Target, a DUF523 domain-containing protein from Pseudomonadota: MTRGRDGVADAVVRPRLLVSACLLGEQVRYDGRRLPVDPSIARWAAAGVVVSCCPEVAGGLPVPRPAAEIAADGAVRCRDGRNVSAPFRRGAEAALALCRRHAIRLALLQERSPSCGVSRIYDGSFSGRLVAGSGVTAALLRRHGIRVFGPHQLREVAQALQSEAG

Starting nanobody, numbered sequentially along the chain: QVQLQESGGGLVQPGGSLRLSCIASGRTSSIYFMGWFRQVPGKERTFVSGILWSGGITYYVNSVKGRFTISRDRAKNTVYLQMNSLKPEDTAVYYCAAGVINSAGYYWGQGTQVTVSS

Co-folded model of the target and the binder:
């Protein structure tokens, strides 16, 4: 059996958790910075349980890129007013497609991002003010029945992974 | 867009050692994970060891802990599997795998045969 570029990824260990790429220490943030990786996340990734996704990059946005926030009208805009809703929507759809391909029902996403923000996002004024809300990707995944966790909910993620291993 | 090239397999006696290498080429900047799997004819491919590319955290299945060591050289885009104290049950085709950000599945090498026989 030959191995293709997209891999025959039906090995015994299969992906069960979609994780924001920045939480894996990847240099995908708008500011180009890397974040420290929580030991629990690192262990899940090293065990082959994780699919890494950066929706903003999947949607065609570069690294680095101007910061964006969800505006009051629902559009995703950069500080200079440029509308980036389309790449954000494409990235959210790419994330959903990865979940569907791997039968993934759990996602661990970064907070405050206009794409991955789980429960808090910036208010669109570029003033550092946070409000309750979800990023474009987090909202789309929830609408399609995927359980979405933030980085402060690692115990809940571990519990959910154990329940699905059953 | 990522190509993996394995080397280092062969025939050894029980108790012997081999070192497998896997060089990644192409669009390697998005690799977040590399690992080794193995397959015995007639059975499913099974996970052996993995390494998180950014932080270097490793994982091993119980049957190889203490005998196998995975490591990486990020400058060379290479992952290694040092296999010590080899046993006949380690006989398999060993495959290198790479996980890439936003990719639908792993990229795989062609496999390298490891045979442990007395």
């Amino acid at each position: 059996m030959t191995r293709g570029r997209d891999g025959v990824a039906d090995a015994v260990v299969r992906p069960r958790l979609l994780v924001s790429a920045c939480l894996l220490g990847e240099q995908v943030r708008y500011d180009g910075r890397r974040l420290p990786v929580d030991p629990s996340i690192a262990r899940w990734a090293a065990a082959g349980v994780v699919v890494s996704c950066c929706p903003e990059v999947a949607g065609g946005l570069p690294v680095p890129r101007p910061a964006a926030e969800i505006a009051a009208d629902g559009a995703v805009r950069c500080r200079d007013g440029r509308n980036v809703s389309a790449p954000f929507r494409r990235g959210a759809e790419a994330a959903l497609a990865l979940c569907r391909r791997h039968a993934i029902r759990l996602a661990l996403l970064q907070e405050r991002s206009p794409s991955c923000g789980v429960s808090r996002i910036y208010d669109g004024s570029f003033s550092g003010r946070l409000v309750a809300g979800s990023g474009v990707t987090a909202a789309l995944l929830r609408r399609h029945g995927i359980r979405v966790f933030g980085p402060h909910q690692l115990r809940e993620v571990a519990q959910a992974l154990q329940s699905e291993a059953g | 867009q990522v190509q993996l090239q394995e080397s280092g397999g062969g025939l050894v006696q029980p108790g012997g050692s081999l070192r497998l290498s896997c060089i990644a080429s192409g669009r390697t900047s998005s690799i977040y994970f590399m690992g080794w799997f193995r397959q015995v004819p007639g059975k499913e491919r099974t996970f052996v060891s993995g390494i998180l590319w950014s932080g270097g955290i490793t994982y091993y299945v119980n049957s190889v802990k203490g005998r196998f060591t995975i490591s990486r050289d990020r400058a060379k885009n290479t992952v290694y599997l040092q296999m010590n104290s080899l046993k006949p049950e380690d006989t398999a085709v060993y495959y290198c795998a790479a996980g890439v950000i936003n990719s639908a599945g792993y990229y795989w090498g062609q496999g390298t045969q490891v045979t442990v026989s007395s």

The site centres on the target's V50–C53 strand and the helix spanning A42–A47. The binder's CDR1 and CDR3 meet the strand, CDR2 lies against the helix, and the framework reaches target V12 and V13. Structures and binding effects here are all predictions, not measurements. Each mutant is built on the best design so far, the incumbent, and compared with it.

G105Q with Y106L, in CDR3, is inferior by the score. Leucine cannot replace the tyrosine's hydrogen bond to the backbone of target G48, and binder A104 loses its backbone bond to target H102. Q105 only grazes H102, as glycine did. Neither mutation can be blamed individually.

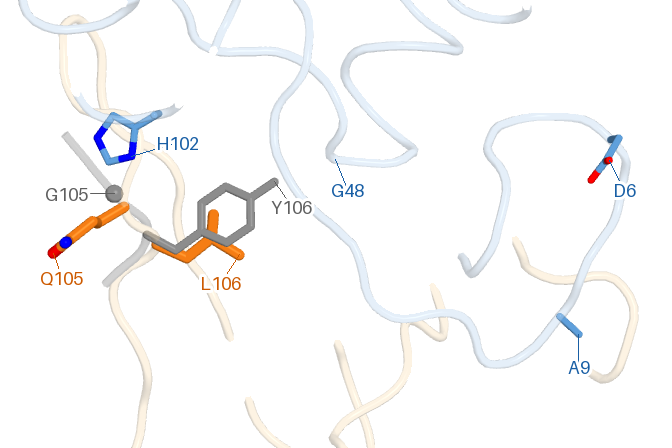
Y106L and G105Q near target G48 and H102, with old side chains gray, new ones orange and target residues blue. Dashes in these pictures mark polar contacts in a single prediction; the text follows the consensus of the predictions, so the two can differ.

N102S with Y106M is predicted to bind far more weakly, with no reliable placement on the target. Binder N102 pairs backbone to backbone with target S52, hydrogen-bonds to the C54 backbone and contacts C53 and A58. Serine may be too short to sustain this network, though position 106 changes too.

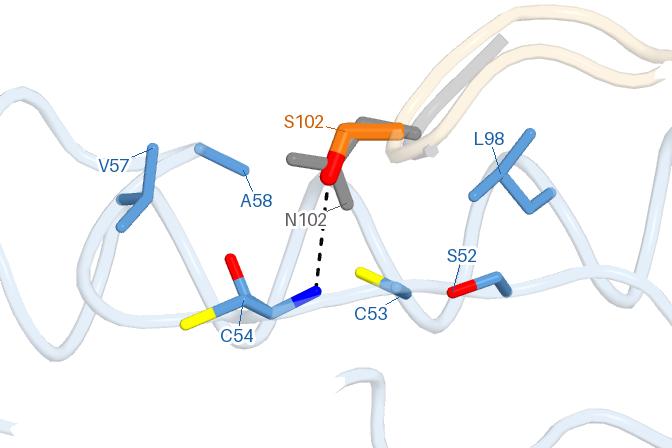
N102S beside target S52, C53, C54 and A58.

For I51L with I57L, in CDR2, the predicted effect is strongly negative. L57 gives up target A42 and merely brushes V37, while L51 loses a faint contact with A46. The binder moves, and its F47 and Y59 leave target A47. Branching shape seems to matter at one or both positions.

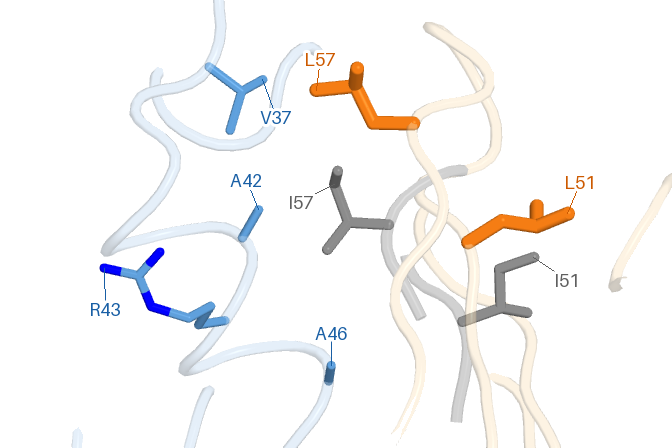
I57L and I51L with target V37, A42, R43 and A46.

L52R with I57M is far inferior by the score and yields no dependable complex. Both original side chains rest on target A42. A long, charged arginine plausibly suits that small nonpolar surface poorly, but methionine may contribute.

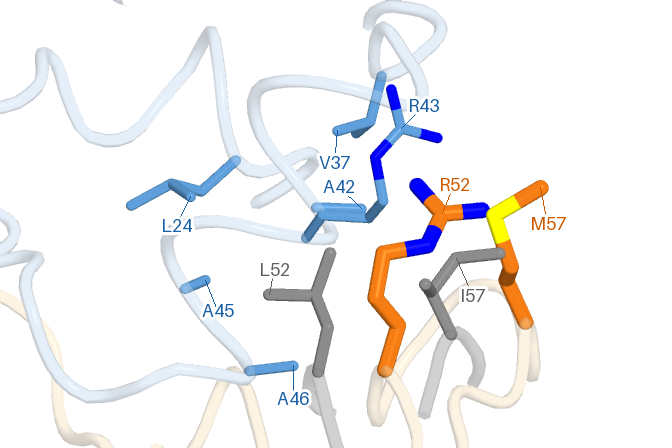
L52R and I57M around target L24, V37 and A42.

I31F in CDR1 with I101M in CDR3 has an essentially neutral predicted effect. Methionine keeps target A21, E26 and S52 and adds V28, C54 and V57 as the binder repositions. F31 stays marginal to E26. The broader contact earns no promotion.

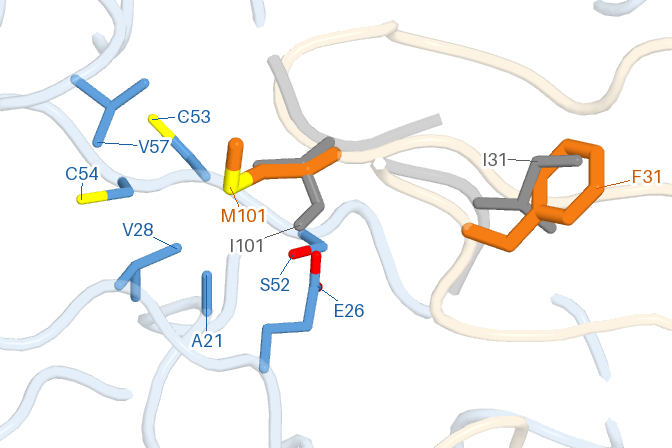
I101M and I31F near target A21, E26, V28 and S52.

F33N, in CDR1, is predicted to bind more weakly. The ring covered target A46 and G48, whereas asparagine hydrogen-bonds to the A45 backbone. One polar bond apparently does not repay the lost cover over these small residues.

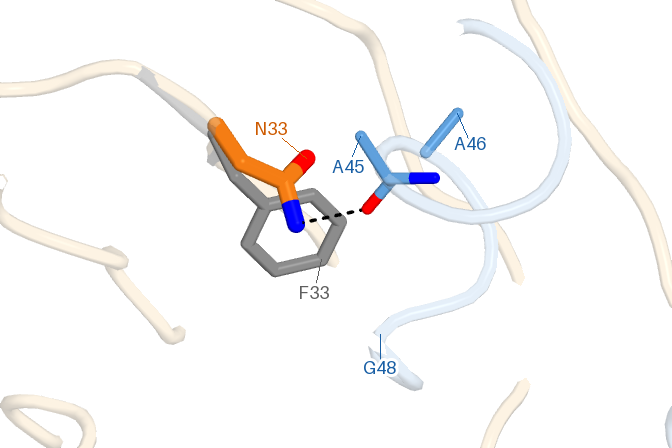
F33N facing target A45, A46 and G48.

Y106N alone is about level by the score. The hydrogen bond to target G48 disappears and nothing replaces it, so it looks dispensable. This casts suspicion on G105Q and N102S in the earlier pairs, although leucine and methionine need not behave like asparagine.

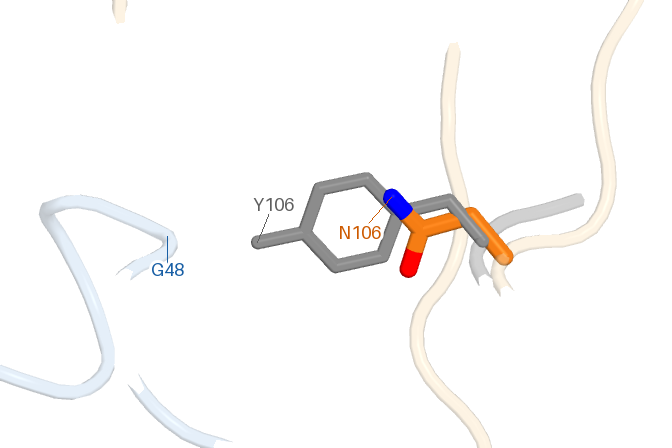
Y106N next to target G48.

A104Y, in CDR3, leaves predicted binding about unchanged. The ring adds target A97 and L98 to the existing R101 contact, and the backbone bond to H102 survives. There is room for bulk but no evident reward, so the starting design remains the incumbent.

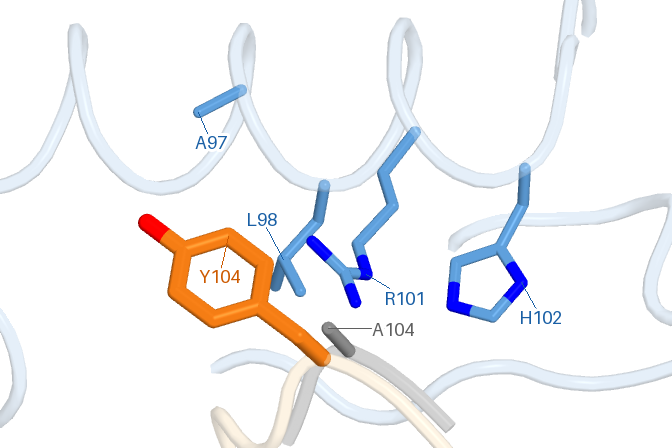
A104Y alongside target A97, L98, R101 and H102.

The predicted effect of Y32R in CDR1 with I51F is negative. Arginine forms a salt bridge with target E26 but drops the tyrosine's hydrogen bond to the V50 backbone. F51 remains peripheral. In the altered arrangement, binder I101 loses target E26 and binder A104 loses its bond to H102. The charge pair seems insufficient compensation, though neither mutation is isolated.

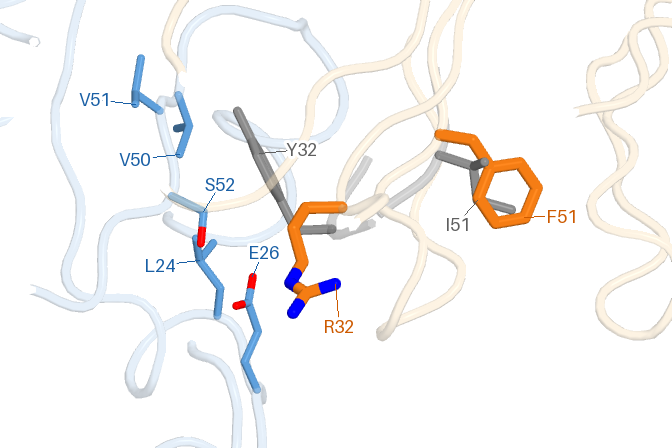
Y32R and I51F with target E26, V50 and S52.

I51D with G105N is predicted to bind much more weakly, and no convincing pose emerges. The original residues only skim target A46 and H102, so contacts explain little. Aspartate may disturb the nanobody's core, or the loop may need glycine's flexibility.

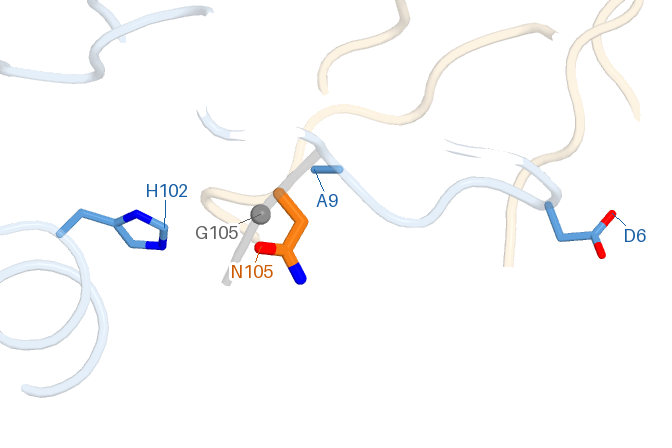
G105N near target D6, A9 and H102.

Y32V is far inferior by the score, leaving the binder without a settled position. Valine lacks both the ring that lay against target E26 and S52 and the hydroxyl that reached the V50 backbone. Arginine also lost that bond, suggesting that tyrosine's combination of shape and hydrogen bonding matters.

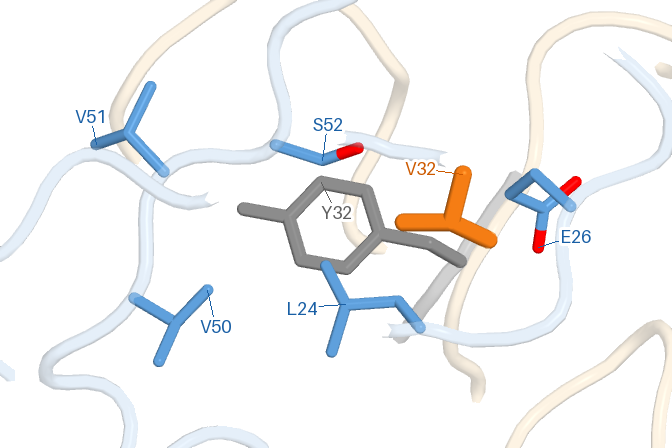
Y32V beside target E26, V50 and S52.

S103R, in CDR3, is predicted to bind more tightly and becomes the incumbent. Like serine, arginine makes only glancing contact with target V51 and L98. The backbone bond to target H102 passes from binder A104 to G105, hinting at a loop adjustment, but the contacts do not clearly explain the gain.

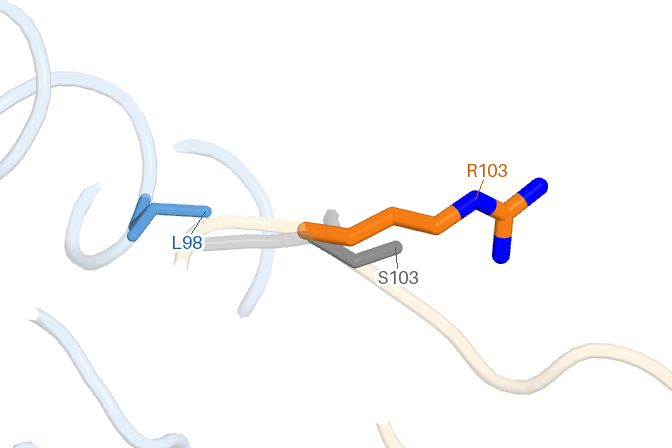
S103R near target L98.

For L52R with I101T, the predicted effect is sharply negative, with no credible docking. In the incumbent, L52 contacts target L24 and A42, and I101 spans target A21, E26, S52 and C53. Both mutations make nonpolar side chains more polar. L52R has now featured in two large declines, though never alone.

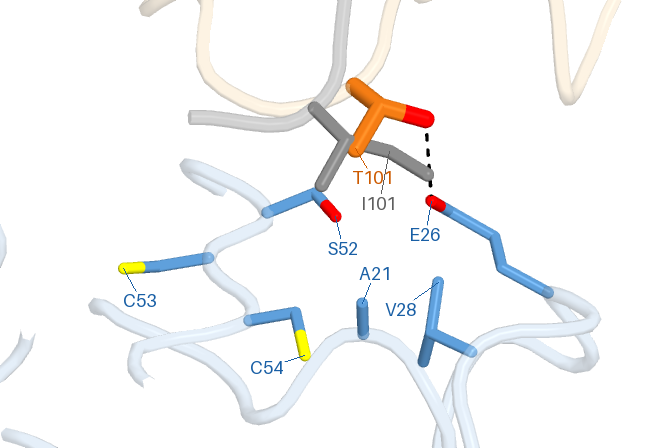
I101T among target A21, E26, S52 and C53.

F33N, now on the S103R background, is far inferior by the score. Asparagine again trades target A46 and G48 for a bond to the A45 backbone. This time binder Y32 also loses target V51, and binder I101 loses A21 and S52, so the ring may help seat both loops.

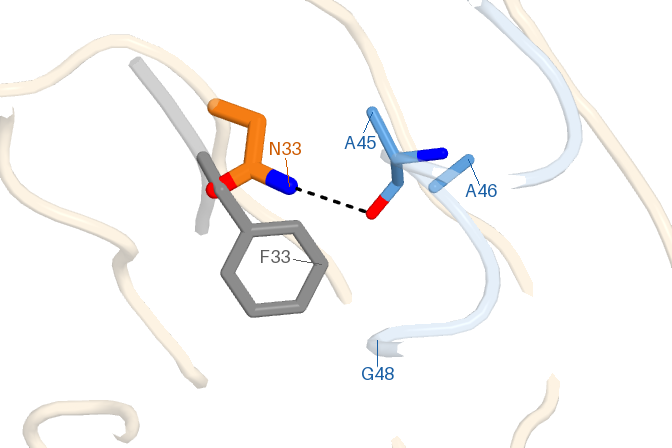
F33N on the S103R background, with target A45, A46 and G48.

G55V in CDR2 with G99Q in CDR3 is superior by the score, and both mutations join S103R in the incumbent. Neither glycine had a persistent contact. Valine now meets target V37, a nonpolar match, and glutamine hydrogen-bonds to the target's V50 backbone. Binder F47 and S54 gain bonds to the backbones of target A11 and L24 respectively, while binder I101 loses A21 and C53. The credit belongs to the pair.

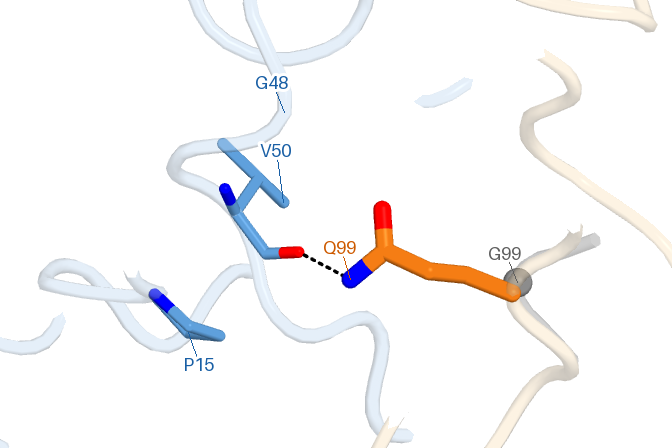
G99Q with target P15, G48 and V50.

I57D is predicted to bind far more weakly. Aspartate abandons target A42 and finds no lasting partner, probably because a charge fits this nonpolar spot badly. The binder slides, separating its Y32 from target V51 and its F33 from G48.

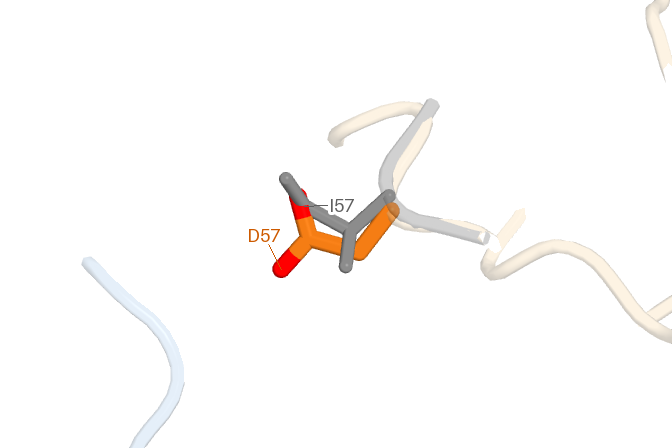
I57D, with the old binder laid onto the new pose and no target residue close enough to draw.

Y59L, in CDR2, has a strongly negative predicted effect. Tyrosine stretched across target R43, A46 and A47, whereas leucine reaches A42 and R43. The binder is displaced, again costing its Y32 and F33 contacts. The broad ring appears to hold the binder in register along the helix.

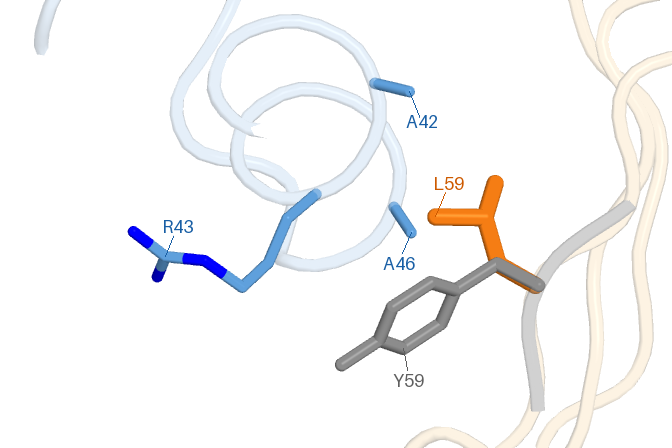
Y59L by target A42, R43 and A46, with the old binder laid onto the new pose.

The best design carries G55V, G99Q and S103R. It is far superior to the start by the score, and its interface is predicted with confidence.

Final sequence: QVQLQESGGGLVQPGGSLRLSCIASGRTSSIYFMGWFRQVPGKERTFVSGILWSVGITYYVNSVKGRFTISRDRAKNTVYLQMNSLKPEDTAVYYCAAQVINRAGYYWGQGTQVTVSS

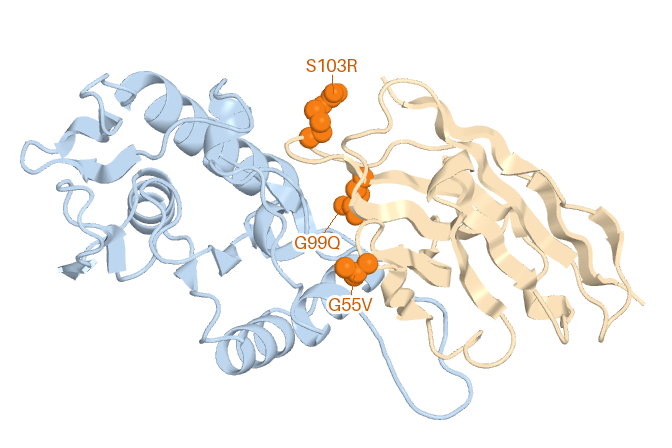
The final complex, target pale blue and binder pale orange, with side chains that differ from the start as orange spheres.

For this target, the predictions favor nonpolar cover over the helix and hydrogen bonds to exposed backbone. On the binder, they favor aromatic F33 and Y59 over the alanine-rich surface, aliphatic I57 at target A42, and Y32 along the strand. Binder L52 and N102 also look worth keeping, though they were changed only in pairs. The favored additions are R103 and, together, V55 against target V37 and Q99 reaching the V50 backbone.

Binder positions 104 and 106 tolerate some change, as do 31 and 101 jointly, without predicted benefit. The predictions argue against shrinking the rings at 32, 33 and 59 or putting charge at 57, and less certainly against charge at 52 or replacing I51 or G105. Extra contacts or a new salt bridge do not by themselves promise tighter predicted binding.